# Nanobody designs against an Actinomycetes (2Fe-2S)-binding protein

Target, a (2Fe-2S)-binding protein from Actinomycetes (possibly one domain of it): MTAEAIRVARTDATGNTVLEVEIYGSTHVLDWPPGKKLLDVLLDAGIDAPYVCRESACATCICSVKSGQTRMLMNESLIDSEVADGFTLACQTLPESDRVQIFFDG

Starting nanobody binder (VHH), numbered sequentially along the chain: EVQLVESGGGLVQPGGSLRLSCAASGRTDYINSMGWFRQAPGQEREFVALIILGDEKTDYSDSAKGRFTISRDNAKNTVYLQMNSLKPEDTGVYFCAAIVLYGNARWYWGQGTQVTVSS

Co-folded model of the target and the binder:
């Protein structure tokens, strides 16, 4: 079984992305279910990620996607160049790859 | 790095008004948004208002809606918080914040300006 077949099977079998998040000087590895917003994954795991509105209207949950693919459900806070530079709103972010690295600088 | 300097705080009677200012200096080209938070003694810092500089969309806490207005001066990297119908519950230190997107998302904070609403 090739590495690509394992990745496809893992994604299909579990439906979960491997989330690596660096925040407050600590690194966490979490399961990220498809359809679950990044902020919810972090808060449910007891990680005190920053947020205010949860509706994309503020910039308080902004973080960096360091590797992997994501998409946002809504985006009223980041301009196109900021998105192209890897910034995303944690309250709106869904995984689109089998592994995603996220960084919060605070 | 960004430095933020607040001004405009003071003592005001209930029902009165104040206008806070926050001037940003330093590396201001990458500021995504600026806003205001406040902190009463013994309490956590709480969100008041934010403005996204790119499209000037604004957001407010429930306690601020209808009474406070955030705005910006496009020429000066300065944001304002117009506070009307002030209540004793609004008393606290008001901090300006900026979210800067350069490599990473980083928060910068001012030193705070005291607002006291009392008879």
């Amino acid at each position: 079984m090739t590495a690509e077949a394992i990745r496809v099977a893992r994604t299909d079998a579990t439906g979960n992305t491997v989330l690596e998040v660096e925040i407050y000087g600590s690194t966490h590895v979490l399961d990220w279910p498809p359809g679950k917003k990044l902020l919810d994954v972090l808060l449910d795991a007891g990680i005190d990620a920053p947020y205010v509105c949860r509706e994309s209207a503020c910039a308080t949950c902004i973080c960096s996607v360091k590797s992997g693919q994501t998409r946002m459900l809504m985006n009223e806070s980041l301009i196109d160049s900021e998105v192209a530079d890897g910034f995303t709103l944690a309250c709106q972010t869904l995984p689109e790859s089998d592994r995603v690295q996220i960084f919060f600088d605070g | 790095e960004v430095q933020l300097v607040e001004s405009g705080g003071g003592l005001v009677q209930p029902g009165g008004s104040l206008r806070l200012s926050c001037a940003a200096s330093g590396r201001t080209d990458y500021i995504n948004s600026m806003g205001w938070f406040r902190q009463a003694p013994g309490q956590e810092r709480e969100f008041v208002a934010l403005i996204i500089l790119g499209d000037e969309k604004t957001d407010y806490s429930d306690s601020a809606k209808g009474r406070f207005t955030i705005s910006r001066d496009n020429a000066k990297n300065t944001v304002y918080l117009q506070m009307n119908s002030l209540k004793p519950e609004d008393t606290g230190v008001y901090f300006c914040a900026a979210i800067v997107l350069y490599g990473n998302a980083r928060w910068y904070w001012g030193q705070g300006t005291q607002v006291t609403v009392s008879s």

All structures and binding effects below are model predictions, and none is an experimental finding.

## 1. D59->R

The first design changed D59 in the binder's CDR2, which only grazed target C53, A57 and C58. The binder with D59->R was predicted to outbind the starting design and became the baseline.

R59 lay against target E76 and hydrogen-bonded to its backbone. The pose shifted: framework F37 met target V52 and C58, framework F47 moved from V52 to A57, and binder N32 and I99 lost their links to target S77 and A59, respectively. A long, positive side chain probably suited the acidic E76 region better than a short, negative one.

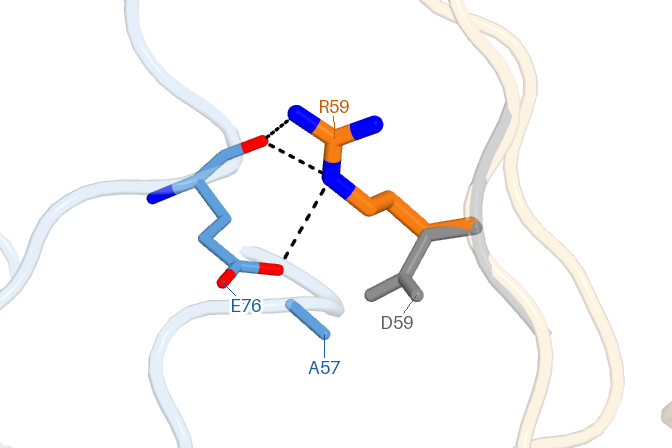
D59->R near target A57 and E76, with the old binder laid onto the new pose, the old side chain in gray, the new one in orange and target residues in blue. In every panel, a dashed line is a polar contact in that particular model; the text follows the consensus of the predictions, so the two can differ.

## 2. R59->L

Binder R59, which reached the backbone of target E76, was replaced by leucine. In the presence of R59->L, predicted binding appeared diminished, so R59 stayed.

L59 settled against target V52, C53 and C58, and the framework contacts reverted to their starting arrangement. Leucine's side chain cannot donate a hydrogen bond, and its hydrophobic contacts apparently did not make up for losing E76.

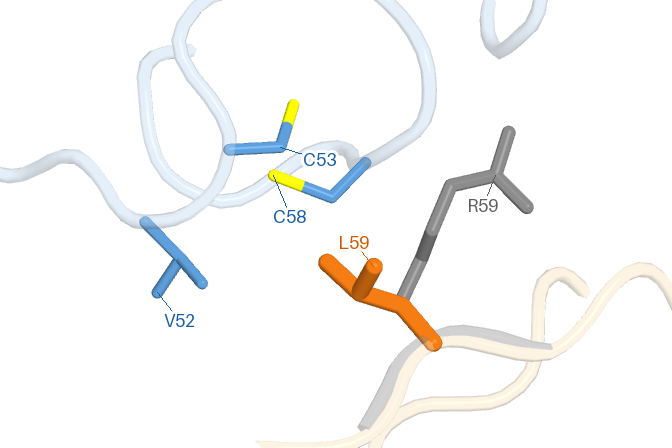
R59->L with target V52, C53 and C58, the old binder laid onto the new pose.

## 3. I52->T

I52, in the binder's CDR2, rested against target S77. Per the model, binding after I52->T moved neither up nor down relative to the baseline, and the mutation was not kept.

The smaller, more polar threonine found no consistent partner on the target, which suggested that the S77 contact had contributed little.

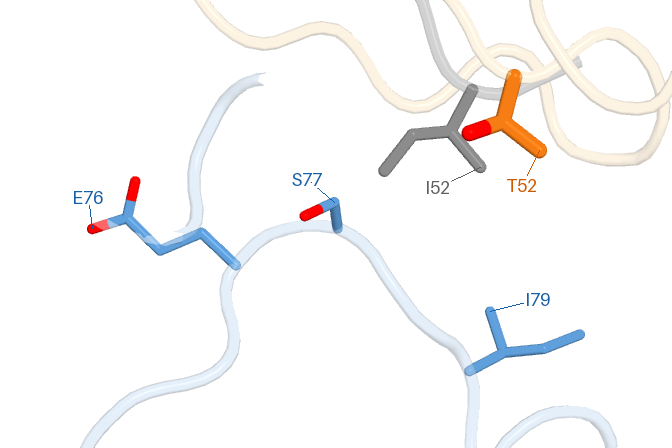
I52->T with target E76, S77 and I79.

## 4. N104->L

N104, in the binder's CDR3, hydrogen-bonded to target K66 and lay against target F103 and D105. The binder with N104->L matched the baseline in predicted binding, and N104 was retained.

Leucine preserved the contacts with F103 and D105 but gave up the bond to K66. Either that bond was worth little, or a more hydrophobic neighbor for F103 offset its loss.

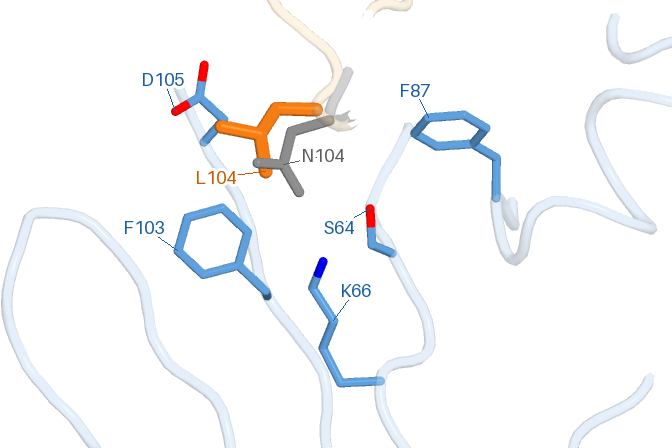
N104->L with target S64, K66, F87, F103 and D105.

## 5. R106->P

Binder R106, also in CDR3, sat against target D105. In the presence of R106->P, predicted binding appeared greatly diminished, and the baseline stood.

The model could not place this binder with confidence, so there were no reliable contacts to interpret. Proline removes a positive charge beside an aspartate, and it also restricts the backbone, which may have distorted the loop.

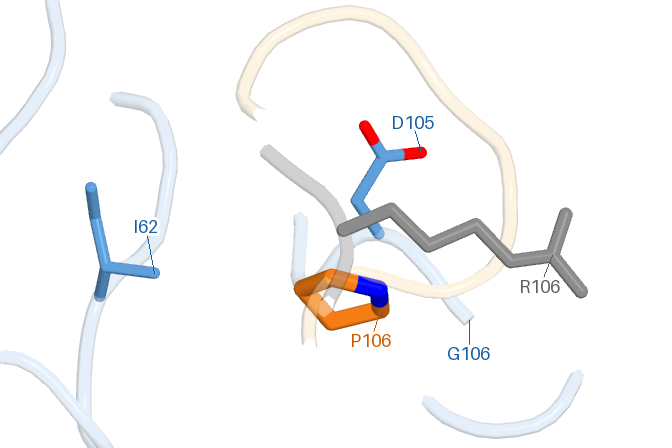
R106->P with target I62, D105 and G106.

## 6. N104->M

This design put methionine in place of binder N104, the neighbor of target K66, F103 and D105. Per the model, binding after N104->M stayed level with the baseline, which was left unchanged.

Like leucine, methionine touched F103 and D105 without bonding to K66. The position seemed to accept either a polar or a nonpolar side chain of moderate size.

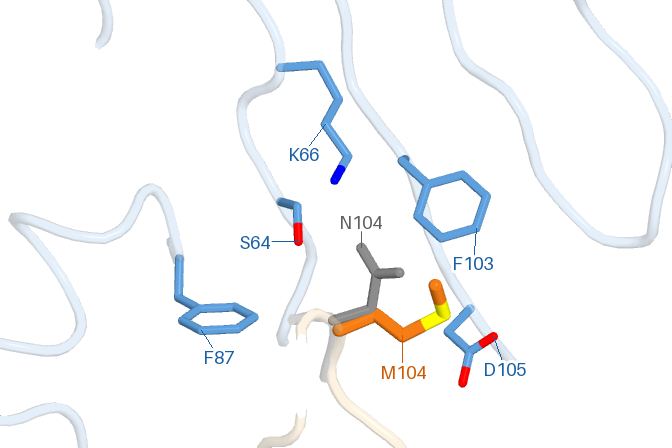
N104->M with target S64, K66, F87, F103 and D105.

## 7. N32->R

N32, in the binder's CDR1, hydrogen-bonded to E82 in a target helix. The binder with N32->R was predicted to outbind the baseline, making D59->R/N32->R the new baseline.

R32 formed a salt bridge with E82 and a hydrogen bond to the backbone of target S77. Elsewhere, binder W107 gained bonds to the backbone of target T60 and G106, while binder I52 lost touch with S77. The likely advantage of arginine was that its guanidinium group could pair with the acid and reach the neighboring loop at once.

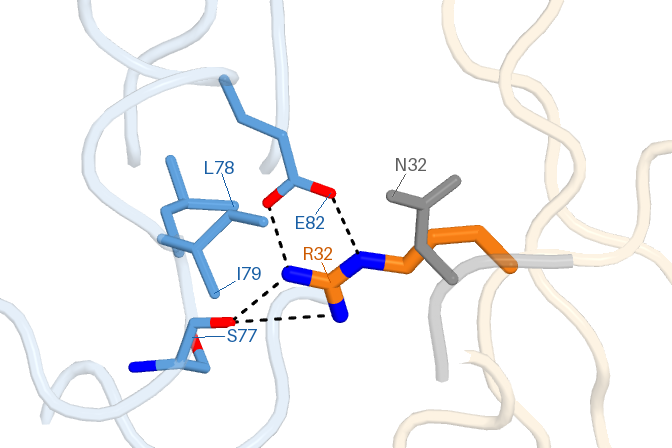
N32->R with target S77, L78, I79 and E82.

## 8. D55->R

D55, in the binder's CDR2, had no lasting contact with the target. In the presence of D55->R, binding appeared diminished in the prediction, and D55 was kept.

R55 reached target I79 but made no salt bridge or hydrogen bond. The contacts did not explain the decline, though the result suggested that extra positive charge was not helpful everywhere.

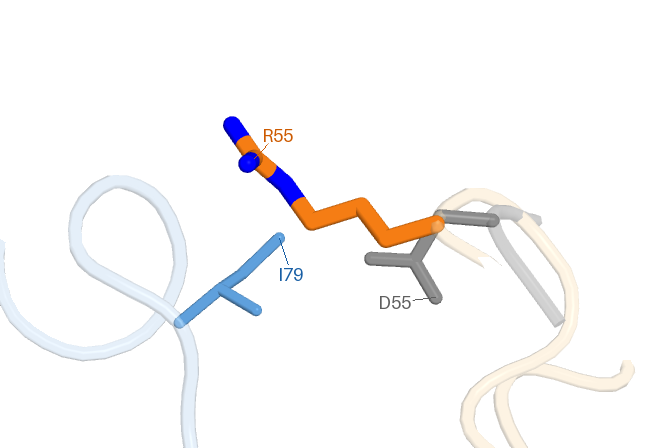
D55->R with target I79.

## 9. R106->N

In the current baseline, binder R106 both touched target D105 and formed a salt bridge with it. Per the model, binding after R106->N moved downward relative to the baseline, so the mutation was dropped.

N106 stayed against D105 but offered only a neutral hydrogen bond, and the main-chain bond between binder W107 and target G106 disappeared. Together with the proline result, this pointed to a preference for positive charge opposite D105.

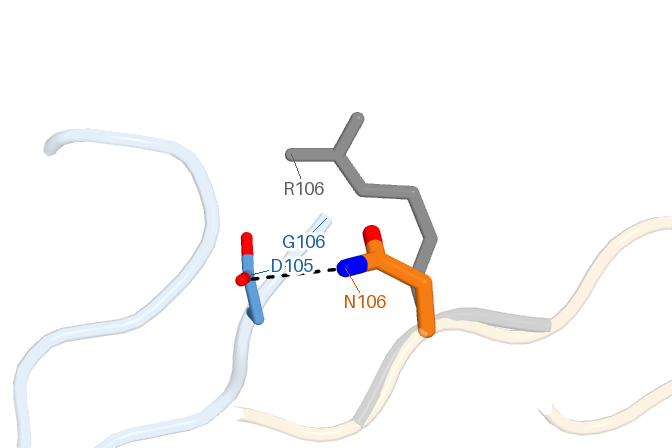
R106->N with target D105 and G106.

## 10. R32->P

Binder R32, which linked target E82 and the S77 backbone, was changed to proline. The binder with R32->P was predicted to underperform the baseline and was set aside.

P32 merely brushed E82, the pose shifted, and binder W107 lost its main-chain bond to target G106. Proline has neither a charge nor a hydrogen-bond donor, which probably accounted for the decline.

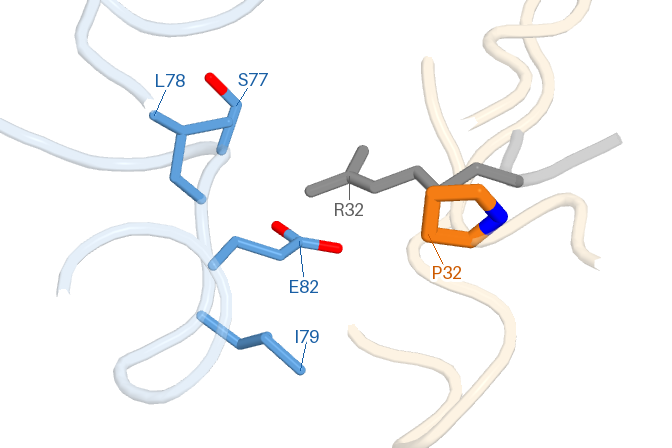
R32->P with target S77, L78, I79 and E82.

## 11. A105->K

A105, in the binder's CDR3, nestled against I62 and F87, hydrophobic residues on target strands. In the presence of A105->K, modelled binding appeared sharply diminished, and alanine remained.

K105 left that patch and made only slight contact with target D105. Binder N104 lost target K66, F103 and D105, while binder Y102 picked up target D85 and F87. A long, charged side chain probably could not fit the hydrophobic site and forced the loop to rearrange.

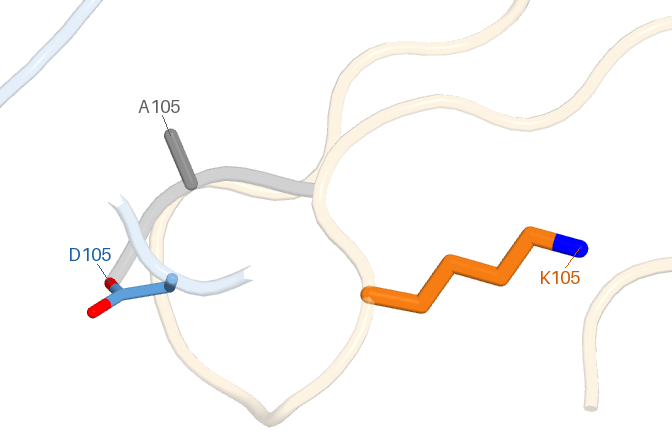
A105->K with target D105, the old binder laid onto the new pose.

## 12. R32->W

Tryptophan was tried in place of binder R32, the partner of target S77 and E82. Per the model, binding after R32->W fell below the baseline, so R32 stayed.

W32 spread across target A59, S77, L78 and E82 and hydrogen-bonded to E82, and binder I52 regained S77. However, the salt bridge, the bond to the S77 backbone and the main-chain bond from binder W107 to target G106 were gone. Broader contact apparently could not replace arginine's charge and reach.

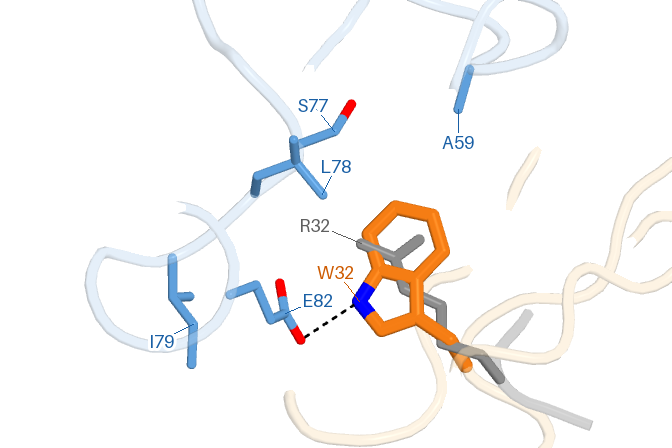
R32->W with target A59, S77, L78, I79 and E82.

## 13. R59->A

This design cut binder R59, which lay along target E76 and bonded to its backbone, down to alanine. The binder with R59->A was predicted to underperform the baseline by a wide margin and was not carried forward.

The alanine made no stable contact with the target. Binder L101 gained target I62, but binder W107 lost its main-chain bond to target G106. As with aspartate and leucine, the likely problem was the lack of a long donor able to reach E76.

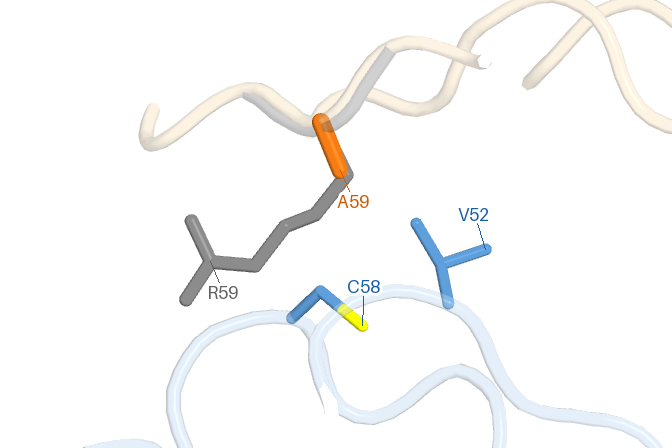
R59->A with target V52 and C58, the old binder laid onto the new pose.

## 14. R32->H

Histidine replaced binder R32, which held target E82 by a salt bridge and the S77 backbone by a hydrogen bond. In the presence of R32->H, predicted binding appeared greatly diminished, and the baseline was unchanged.

H32 hydrogen-bonded to both partners, and binder I52 again touched S77, but there was no salt bridge. Histidine is mostly uncharged at neutral pH, so every alternative to arginine here lacked a full positive charge, a plausible shared cause. The contacts did not explain why histidine's drop was so large.

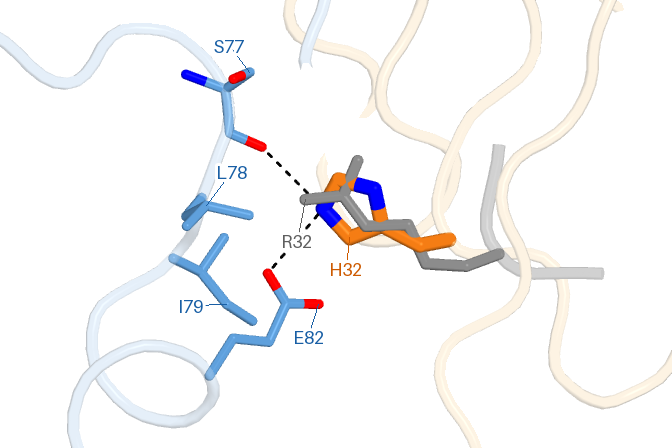
R32->H with target S77, L78, I79 and E82.

## 15. A105->V

Binder A105, seated against target I62 and F87, was enlarged to valine. Per the model, binding after A105->V moved downward from the baseline, and A105 was retained.

V105 kept both contacts and bonded through its backbone to target D105, and binder L101 gained I62. However, binder N104 lost its bond to target K66, and binder W107 lost bonds to the backbone of target A59 and G106. Even this modest extra bulk seemed to displace neighboring parts of CDR3.

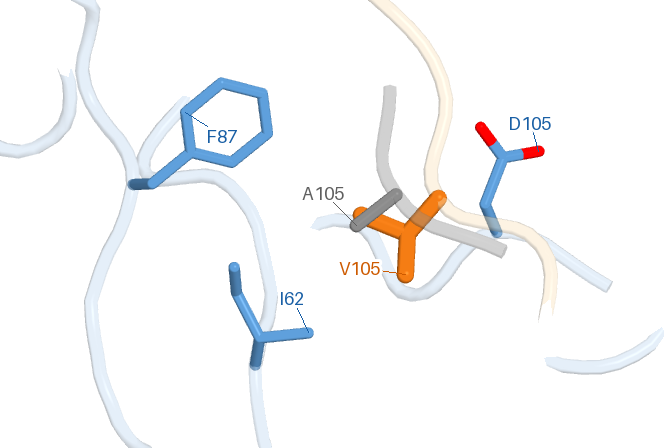
A105->V with target I62, F87 and D105.

## 16. W107->N

W107, in the binder's CDR3, lay against target A59 and T60, hydrogen-bonded to their backbone, and shared a main-chain bond with target G106. The binder with W107->N was predicted to outbind the baseline by a large margin, and D59->R/N32->R/W107->N became the baseline.

N107 gave up A59 but fitted against T60 and G106, bonding to the backbone of both while preserving the main-chain link. Binder I52 also regained target S77. A compact amide, able to both donate and accept hydrogen bonds, probably suited these exposed backbone groups better than a bulky indole.

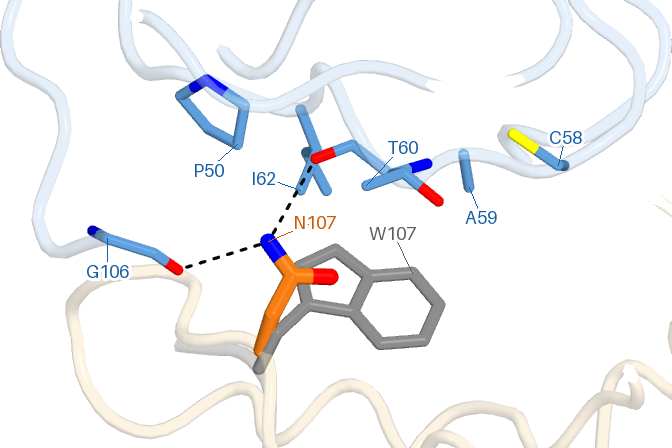
W107->N with target P50, C58, A59, T60, I62 and G106.

## 17. R59->K

Lysine was substituted for binder R59, still in contact with target E76 and its backbone. In the presence of R59->K, predicted binding appeared unaffected, and R59 was kept.

K59 reproduced both the contact and the hydrogen bond. This supported the inference that the position needed a long, positively charged donor, with no special requirement for arginine.

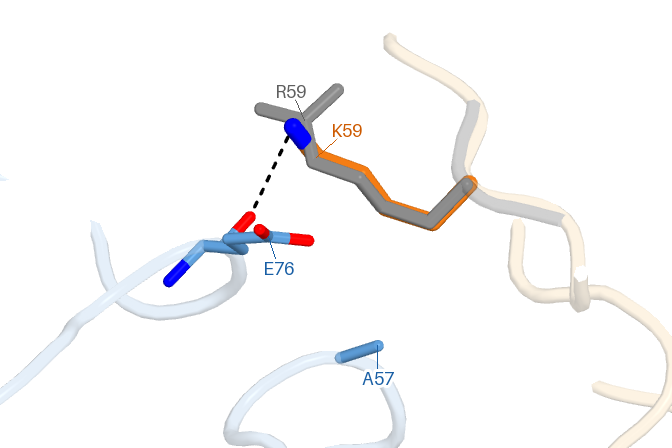
R59->K with target A57 and E76.

## Final design

The best design overall was D59->R/N32->R/W107->N. It was predicted to bind far better than the starting nanobody, and its interface was modelled with confidence.

Final sequence: EVQLVESGGGLVQPGGSLRLSCAASGRTDYIRSMGWFRQAPGQEREFVALIILGDEKTRYSDSAKGRFTISRDNAKNTVYLQMNSLKPEDTGVYFCAAIVLYGNARNYWGQGTQVTVSS

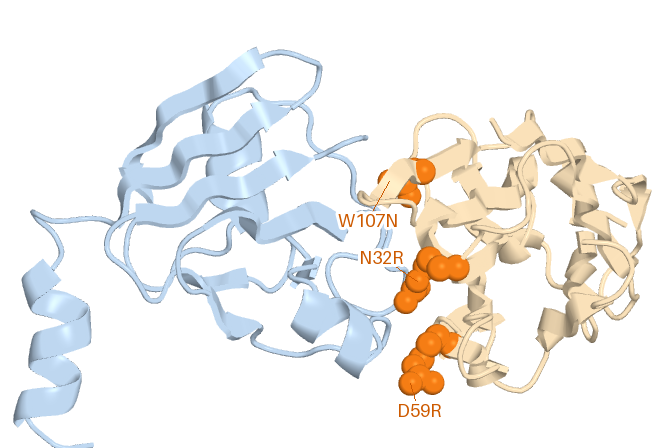
The whole final complex, with the target in pale blue, the binder in pale orange and the side chains that differ from the start as orange spheres.

## What the target wants from a binder

The predictions favored positive side chains at specific sites: arginine at binder position 32 for target E82 and the S77 backbone, arginine or lysine at 59 for target E76, and arginine at 106 for target D105. In CDR3, they also favored a small alanine at 105 against target I62 and F87, and a compact, polar asparagine at 107 for the backbone of target T60 and G106.

Binder positions 52 and 104 tolerated the substitutions tried. Other hydrophobic contacts were never mutated, so their importance remained untested. These included framework F37, F47 and W109 around target V52 to C58, binder L50 on C58, and binder I99 and L101 near target I62 and F87.

The predictions argued against uncharged replacements at binder positions 32, 59 and 106, proline at 106 in particular, larger side chains at 105, and arginine at 55, where it found no polar partner.